How does a small protein hold on to a surface that is greasy, polar and charged all at once? The target is a DUF4288 domain-containing protein from Streptomyces, its name marking a domain of unknown function. The site offers a large aromatic ring, W16, and the valines V11 and V24. Around them lie threonine-rich strands, acids such as E22, D55, E83 and D95, and the bases R25 and R80. A binder has to cover the greasy parts without stranding the charges.

Target sequence: MDDVGSWWILVETTTWTHRAWELVRTVPVDGDRDRALARAAELARTCGASGGDSDDPGATGRRVFRVSETNWLVEIAHSRWDESTGSPSTTTTHDRVSAAVLEHAHEPPPAEPPPPGPLRRAFGRG

The starting binder is a bundle of three helices, and helix 3 supplies most of the contacts. Each round makes one mutation in the current lead, which at first is this design.

Starting binder sequence: SEELYRSVKGIVDGFVDLITEMAKEGYPEEALDEALERYLDTADGVAEYMRRNGVEEDMVYRLLRLRSTYAEILRAIIRNYKERRRAQ

Modelled complex:
Amino acid sequence: MDDVGSWWILVETTTWTHRAWELVRTVPVDGDRDRALARAAELARTCGASGGDSDDPGATGRRVFRVSETNWLVEIAHSRWDESTGSPSTTTTHDRVSAAVLEHAHEPPPAEPPPPGPLRRAFGRG
Amino acid sequence: SEELYRSVKGIVDGFVDLITEMAKEGYPEEALDEALERYLDTADGVAEYMRRNGVEEDMVYRLLRLRSTYAEILRAIIRNYKERRRAQ
Repeated sequence: MDDVGSWWILVETTTWTHRAWELVRTVPVDGDRDRALARAAELARTCGASGGDSDDPGATGRRVFRVSETNWLVEIAHSRWDESTGSPSTTTTHDRVSAAVLEHAHEPPPAEPPPPGPLRRAFGRG
Repeated sequence: SEELYRSVKGIVDGFVDLITEMAKEGYPEEALDEALERYLDTADGVAEYMRRNGVEEDMVYRLLRLRSTYAEILRAIIRNYKERRRAQ
């Protein structure tokens, strides 16, 4: 209830199978649409940066594409030396960053263990 | 915590070292493919552990990004190895 109507930033990354996007981060925004867009733009410029730990796995690069008013596609590149071939190698990963309104929320009740079933005993012969 | 991140990082670095050494030693391509499959299975196990144990959201994001990055690195090592062998 309290969060419905609020703005959130959604971060998705490609799965390691390259077949789907996985929602990996949801960040509530205290404010209006303009604050959410500003925060999403900032996260698009900074997400996936390993906290400045650039030694691992090598140098990083970034391209940020504005796909729509509320969506960014982030391409993060990692450049490293491949000792097995004696040559440089570059790999990329992708994130999506979007600003969105939480439109509906419903939490499931806690699961309960099933009651013991009398039917298993009913097939015994008396 | 940063201790969890460093532990996972050590594991994924170990797979990079393993696959790199297998490539330098001229292992069959199938053996490298199998090592990658073990990495992917291990990475799935870590992800499941994080979800079950309520790891902080920012840390989950960092670990999921790390998983994806290293998967691409390992694929690149194996792809480059296969291309080199076929060019010769």

Structures and outcomes alike are expectations from a structure prediction model, and real binding may differ.

What happens with L64Y? Binder L64, in the middle of helix 3, rests against the target's V24, and the mutation swaps a greasy side chain for a larger aromatic one with a hydroxyl.

Prediction: the modelled interface neither improves nor deteriorates noticeably, so L64 stays. Y64 still touches V24, and neighbouring Y61 gains contact with G48. The likely reason is that both side chains are greasy enough for a valine.

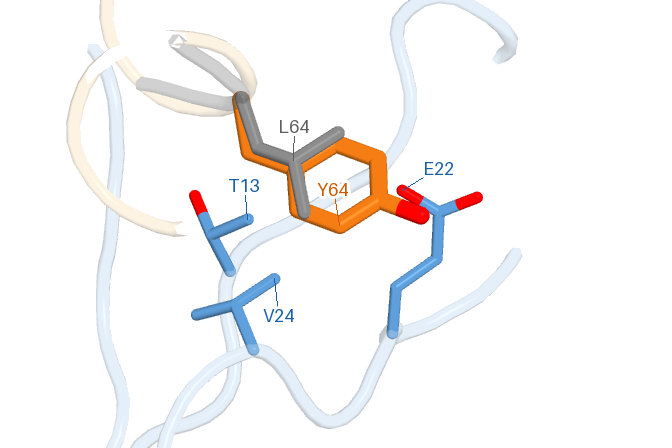
Close-up of L64Y near target T13, E22 and V24, with the old side chain in gray, the new one in orange and the target's residues in blue. These views use one predicted model apiece and draw its polar contacts as dashes; only those that persist from model to model count as bonds in the text.

What does K9R do? Binder K9, on helix 1, only grazes the target's D56. Arginine keeps the positive charge but is bulkier.

Prediction: the mutation is predicted to weaken binding, and K9 is kept. R9 does gain contact with D55, including a hydrogen bond to its backbone, while E72 shifts from T91 to T93. The added contacts don't explain the loss.

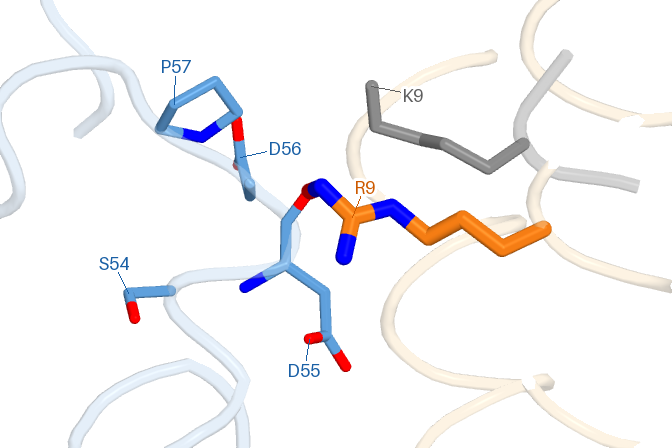
Close-up of K9R beside target S54, D55, D56 and P57.

Can lysine replace tyrosine in Y61K? On helix 3, binder Y61 lies against the target's V11, V24 and R25, and hydrogen-bonds to D95 and the backbone of G48.

Prediction: the change is predicted to destabilize the complex severely, so the current lead is unchanged. The model no longer finds a dependable placement for the binder. Probably lysine, with no aromatic ring and a positive charge near R25, is a poor substitute.

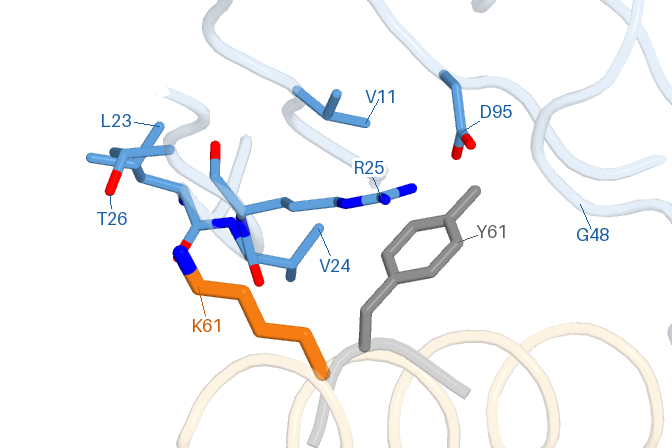
Close-up of Y61K, laid onto the earlier design's pose, with target V11, L23, V24, R25, T26, G48 and D95.

What if proline takes over in E57P? Binder E57 sits near the start of helix 3 and hydrogen-bonds to the target's T26, through both its side chain and its backbone.

Prediction: predicted affinity stays about level, and E57 remains. P57 makes no lasting contact with the target, so those hydrogen bonds seem to count for little. Proline is also usually tolerated near the start of a helix, which may be why the fold copes.

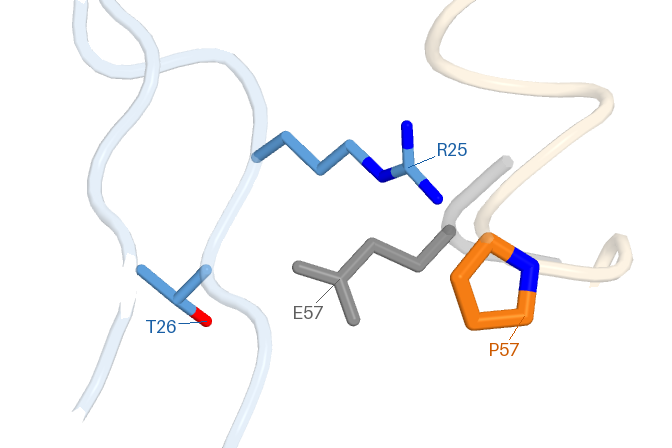
Close-up of E57P with target R25 and T26.

And proline much further along the same helix, in N80P? Binder N80 makes only light contact with the target's D82, T85 and S89.

Prediction: the modelled interface deteriorates drastically, and N80 stays. The model can't place the complex reliably. The lost contacts are too slight to account for this; more likely, proline disrupts the helix that carries them.

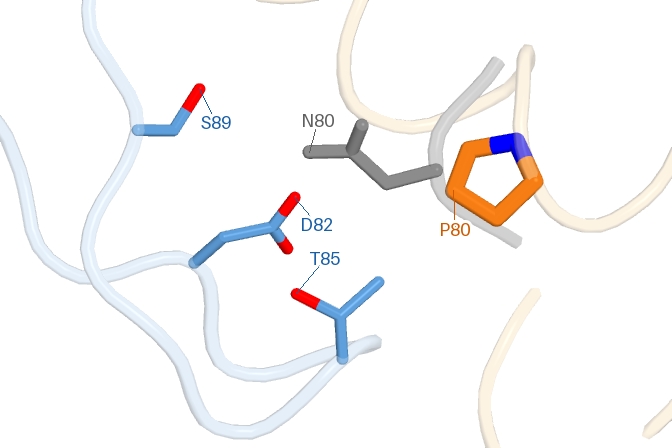
Close-up of N80P with target D82, T85 and S89.

Is there room for a long side chain in A23K? Binder A23, on helix 1, is a small residue just brushing the target's S84.

Prediction: binding is predicted to weaken greatly, so A23 is retained. No trustworthy arrangement of the two proteins emerges. Acidic D82 and E83 are nearby, so charge alone should not repel lysine; its size is the likelier problem.

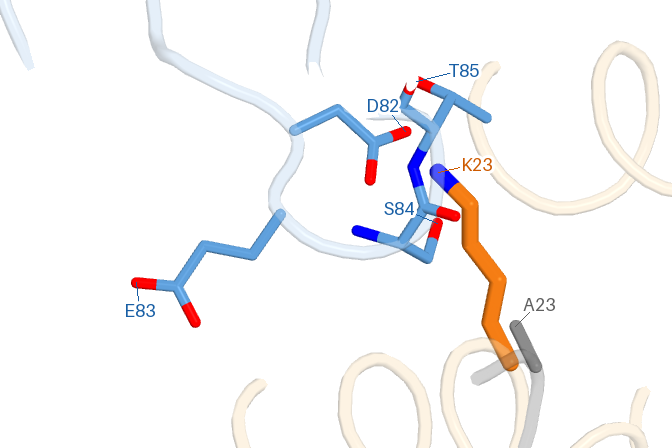
Close-up of A23K, laid onto the earlier design's pose, with target D82, E83, S84 and T85.

What does D44H change beside the tryptophan? Binder D44, on helix 2, touches the target's W16 and hydrogen-bonds to it.

Prediction: predicted affinity neither increases nor decreases appreciably, and D44 stays. H44 only skims W16, and E57 loses its hydrogen bond to the backbone of T26. Perhaps W16 is held well enough by other residues for this one to matter little.

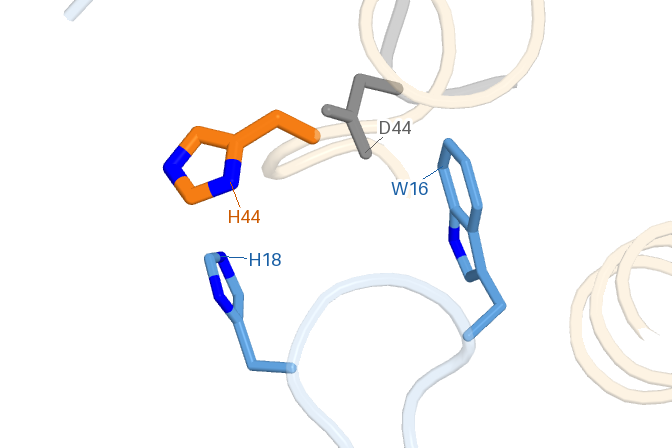
Close-up of D44H with target W16 and H18.

Would a greasy side chain serve in E72L? Binder E72, on helix 3, hydrogen-bonds to the target's H18 and also touches T91.

Prediction: the mutation is predicted to diminish binding, so E72 is kept. The modelled pose becomes uncertain. A likely reason is that leucine, having no charge or polar group, can't replace glutamate among histidine and threonines.

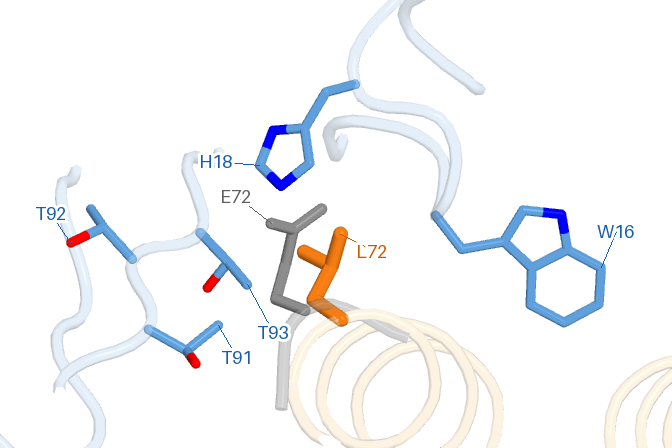
Close-up of E72L with target W16, H18, T91, T92 and T93.

How much does shape matter in I73L? Binder I73, on helix 3, contacts the target's P57 and R80. Leucine has the same atoms, branched differently.

Prediction: the complex is predicted to be destabilized, and I73 remains. The model loses confidence in the docked arrangement. Since size and greasiness match, the altered branching is the plausible culprit, though the contacts can't confirm it.

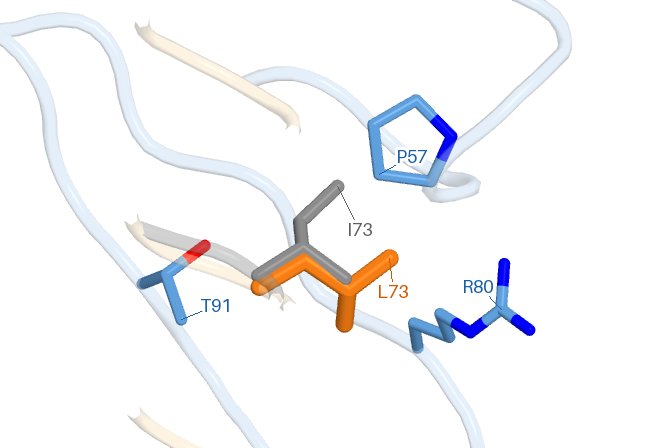
Close-up of I73L with target P57, R80 and T91.

What does a positive charge bring in N80K? Binder N80 again starts with light contact to the target's D82, T85 and S89.

Prediction: no meaningful shift in predicted binding, so the current lead stands. K80 reaches T85 and hydrogen-bonds to the backbone of P88, while E57 loses its bond to the backbone of T26. Gains at this edge may simply be worth little.

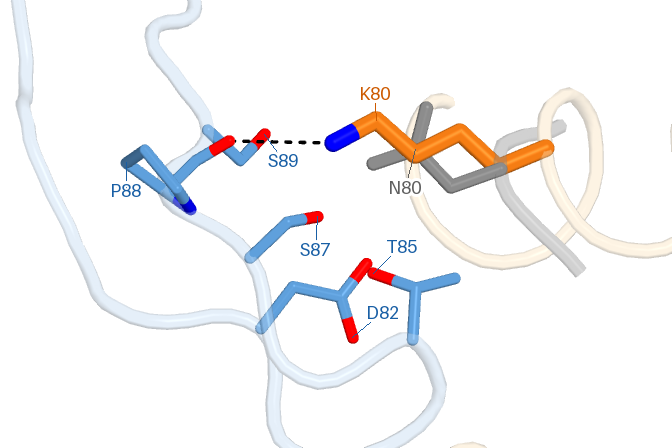
Close-up of N80K with target D82, T85, S87, P88 and S89.

What if position 9 gives up its charge, as in K9I? Binder K9 is still the lysine grazing the target's D56.

Prediction: predicted affinity decreases sharply, and K9 stays. The binder no longer has a dependable docked position. Isoleucine can't offer a positive charge to D55 and D56, which may contribute, though K9R shows that charge alone is not enough.

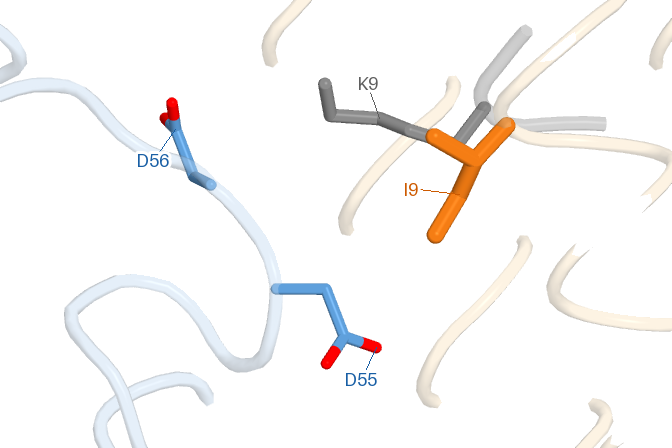
Close-up of K9I with target D55 and D56.

Does the ring matter in Y5Q? Binder Y5, near the start of helix 1, has only a passing contact with the target's S50.

Prediction: the modelled interface deteriorates badly, so Y5 is retained. The model can't settle on a pose. So slight a contact doesn't explain so large an effect, and the cause stays open.

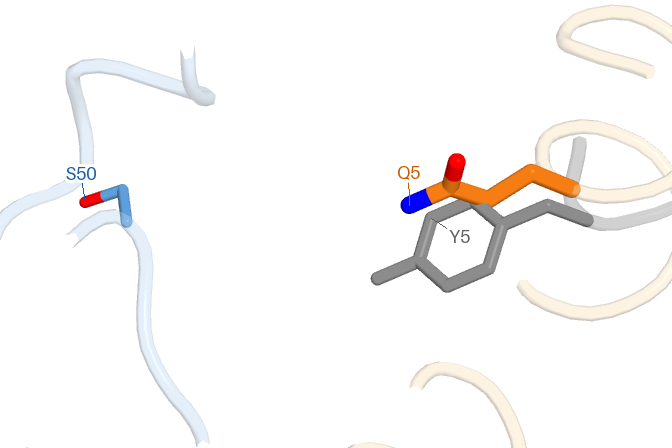
Close-up of Y5Q with target S50.

What happens when R67M trades charge for grease? Binder R67, on helix 3, lies against the target's W16 and forms a salt bridge with E22.

Prediction: the mutation is predicted to boost binding strongly, and the design carrying M67 becomes the current lead. The salt bridge goes, but M67 keeps its contact with W16, and A43, A47 and L64 now touch that ring too. E72 lets go of H18. Probably an uncharged, flexible side chain suits the tryptophan better.

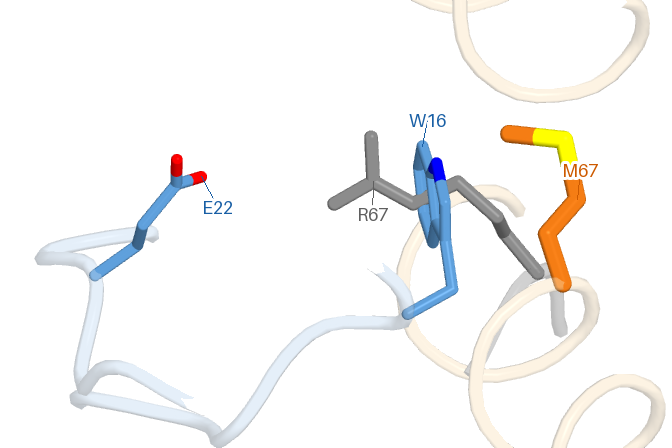
Close-up of R67M with target W16 and E22.

Can E72 be shortened, as in E72D? In the current lead, binder E72 touches the target's T91. Aspartate keeps the acid on a shorter stem.

Prediction: binding is predicted to weaken, so E72 stays. D72 still meets T91, while E57 loses contact with R25. The shorter reach may be to blame, but the contacts show little that would prove it.

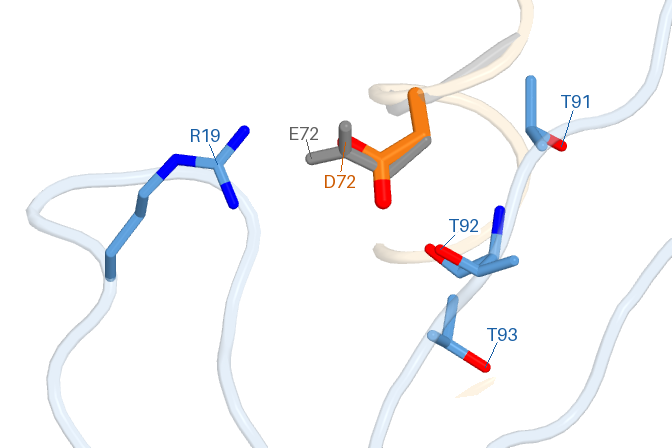
Close-up of E72D with target R19, T91, T92 and T93.

Would methionine also work at position 65, in R65M? Binder R65, on helix 3, touches the target's G48 and hydrogen-bonds to T93.

Prediction: the complex is predicted to be heavily destabilized, and R65 is kept. M65 touches T13 and D95, and K24 even gains a salt bridge with E83, yet this doesn't compensate. Methionine can neither replace the hydrogen bond nor answer D95's charge, a likely reason for the loss.

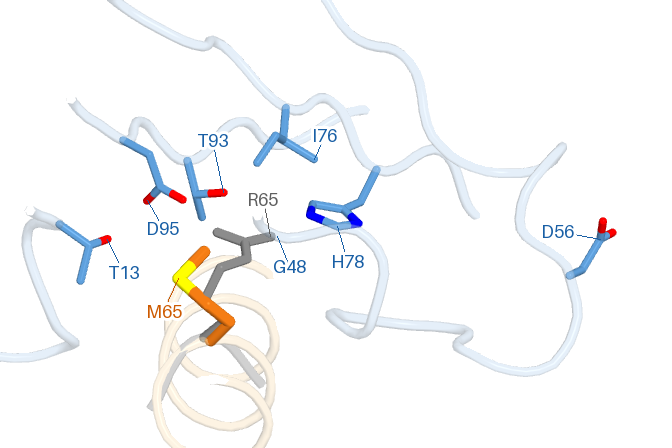
Close-up of R65M with target T13, G48, D56, I76, H78, T93 and D95.

What does L64Y do now that M67 is in place? Binder L64 here touches both W16 and V24 of the target.

Prediction: the modelled interface improves, and the design with Y64 and M67 takes over as the current lead. Y64 reaches T13, T15, W16, E22 and V24; Y61 gains D95, and R65 loses G48. The larger aromatic side chain probably covers more of this mixed surface.

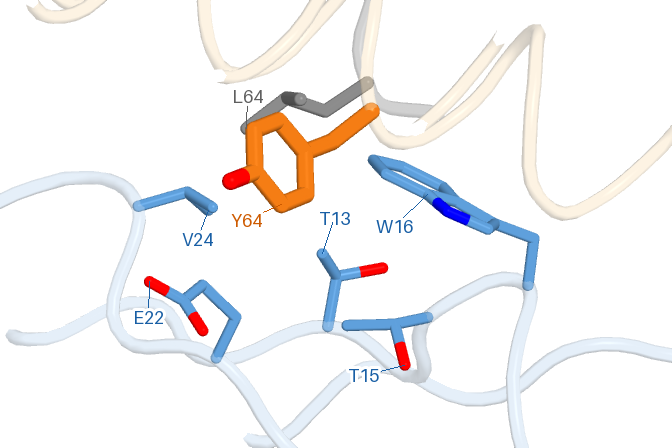
Close-up of L64Y in the M67 background, with target T13, T15, W16, E22 and V24.

Does arginine do more at position 80, in N80R? Binder N80 still has only light contact with the target's D82, T85 and S89.

Prediction: predicted affinity is essentially unchanged, so N80 remains. R80 forms a salt bridge with D82 and hydrogen bonds to T85, S87 and S89, while R84 loses its bond to the backbone of S84. As with N80K, new polar contacts here bring no clear benefit.

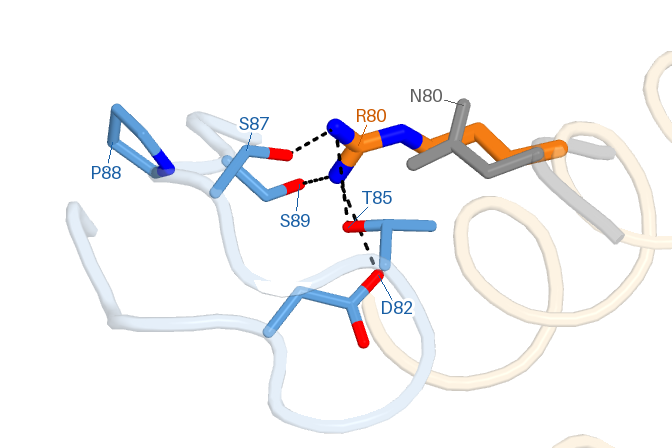
Close-up of N80R with target D82, T85, S87, P88 and S89.

Can an idle position be put to work with V60R? Binder V60, on helix 3, has no lasting contact with the target.

Prediction: the mutation is predicted to leave the complex about as stable as before, and V60 stays. R60 pairs with E22, hydrogen-bonds to the backbone of L23 and touches V24, but Y61 loses D95. That loss may offset the gains.

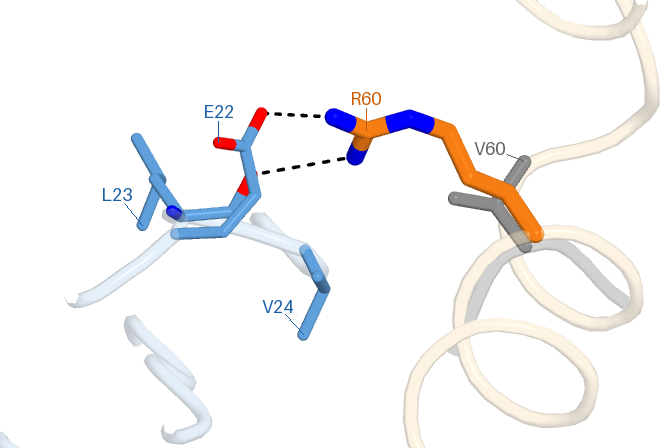
Close-up of V60R with target E22, L23 and V24.

The best design overall is therefore the one carrying R67M and L64Y, with a predicted advantage over the starting binder that is large.

Final binder sequence: SEELYRSVKGIVDGFVDLITEMAKEGYPEEALDEALERYLDTADGVAEYMRRNGVEEDMVYRLYRLMSTYAEILRAIIRNYKERRRAQ

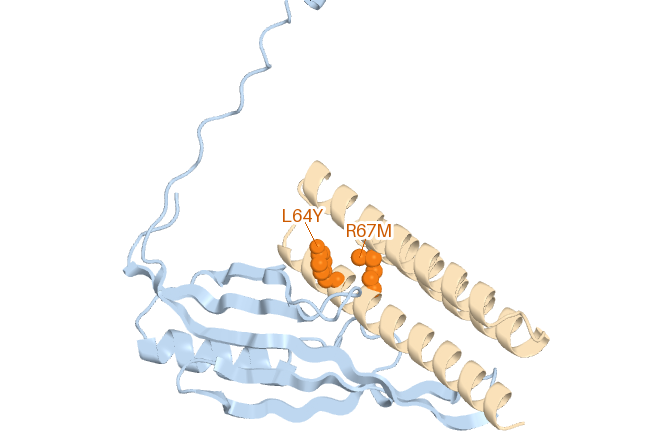
The whole final complex, with the target in pale blue, the binder in pale orange and the side chains that differ from the start as orange spheres.

What does this target want from a binder? The predictions favor a greasy cover over W16: methionine at 67, supported by L40, A43 and A47. Tyrosine at 64 adds to it, but helps only once M67 is present; with R67 it makes no real difference. Y61 should stay aromatic and able to hydrogen-bond, because it spans V11, V24, G48 and D95, and lysine fails there. R65 should stay polar and positive near T93 and D95; methionine, so useful at 67, is costly two residues away.

Some positions are fussy for reasons the contacts only partly reveal. Glutamate at 72 is favored over both leucine and aspartate, lysine at 9 over both arginine and isoleucine, isoleucine at 73 over leucine, and tyrosine at 5 over glutamine. Position 23 appears to need a small residue, since lysine does badly.

Other positions are forgiving: 44, 57 and 60 each accept the one change tried, and 80 accepts lysine or arginine but not proline. The predictions advise against proline deep in helix 3, and against counting contacts as if each were worth the same. New salt bridges and hydrogen bonds at the edge repeatedly bring no predicted gain, while giving one up beside W16 accompanies the largest.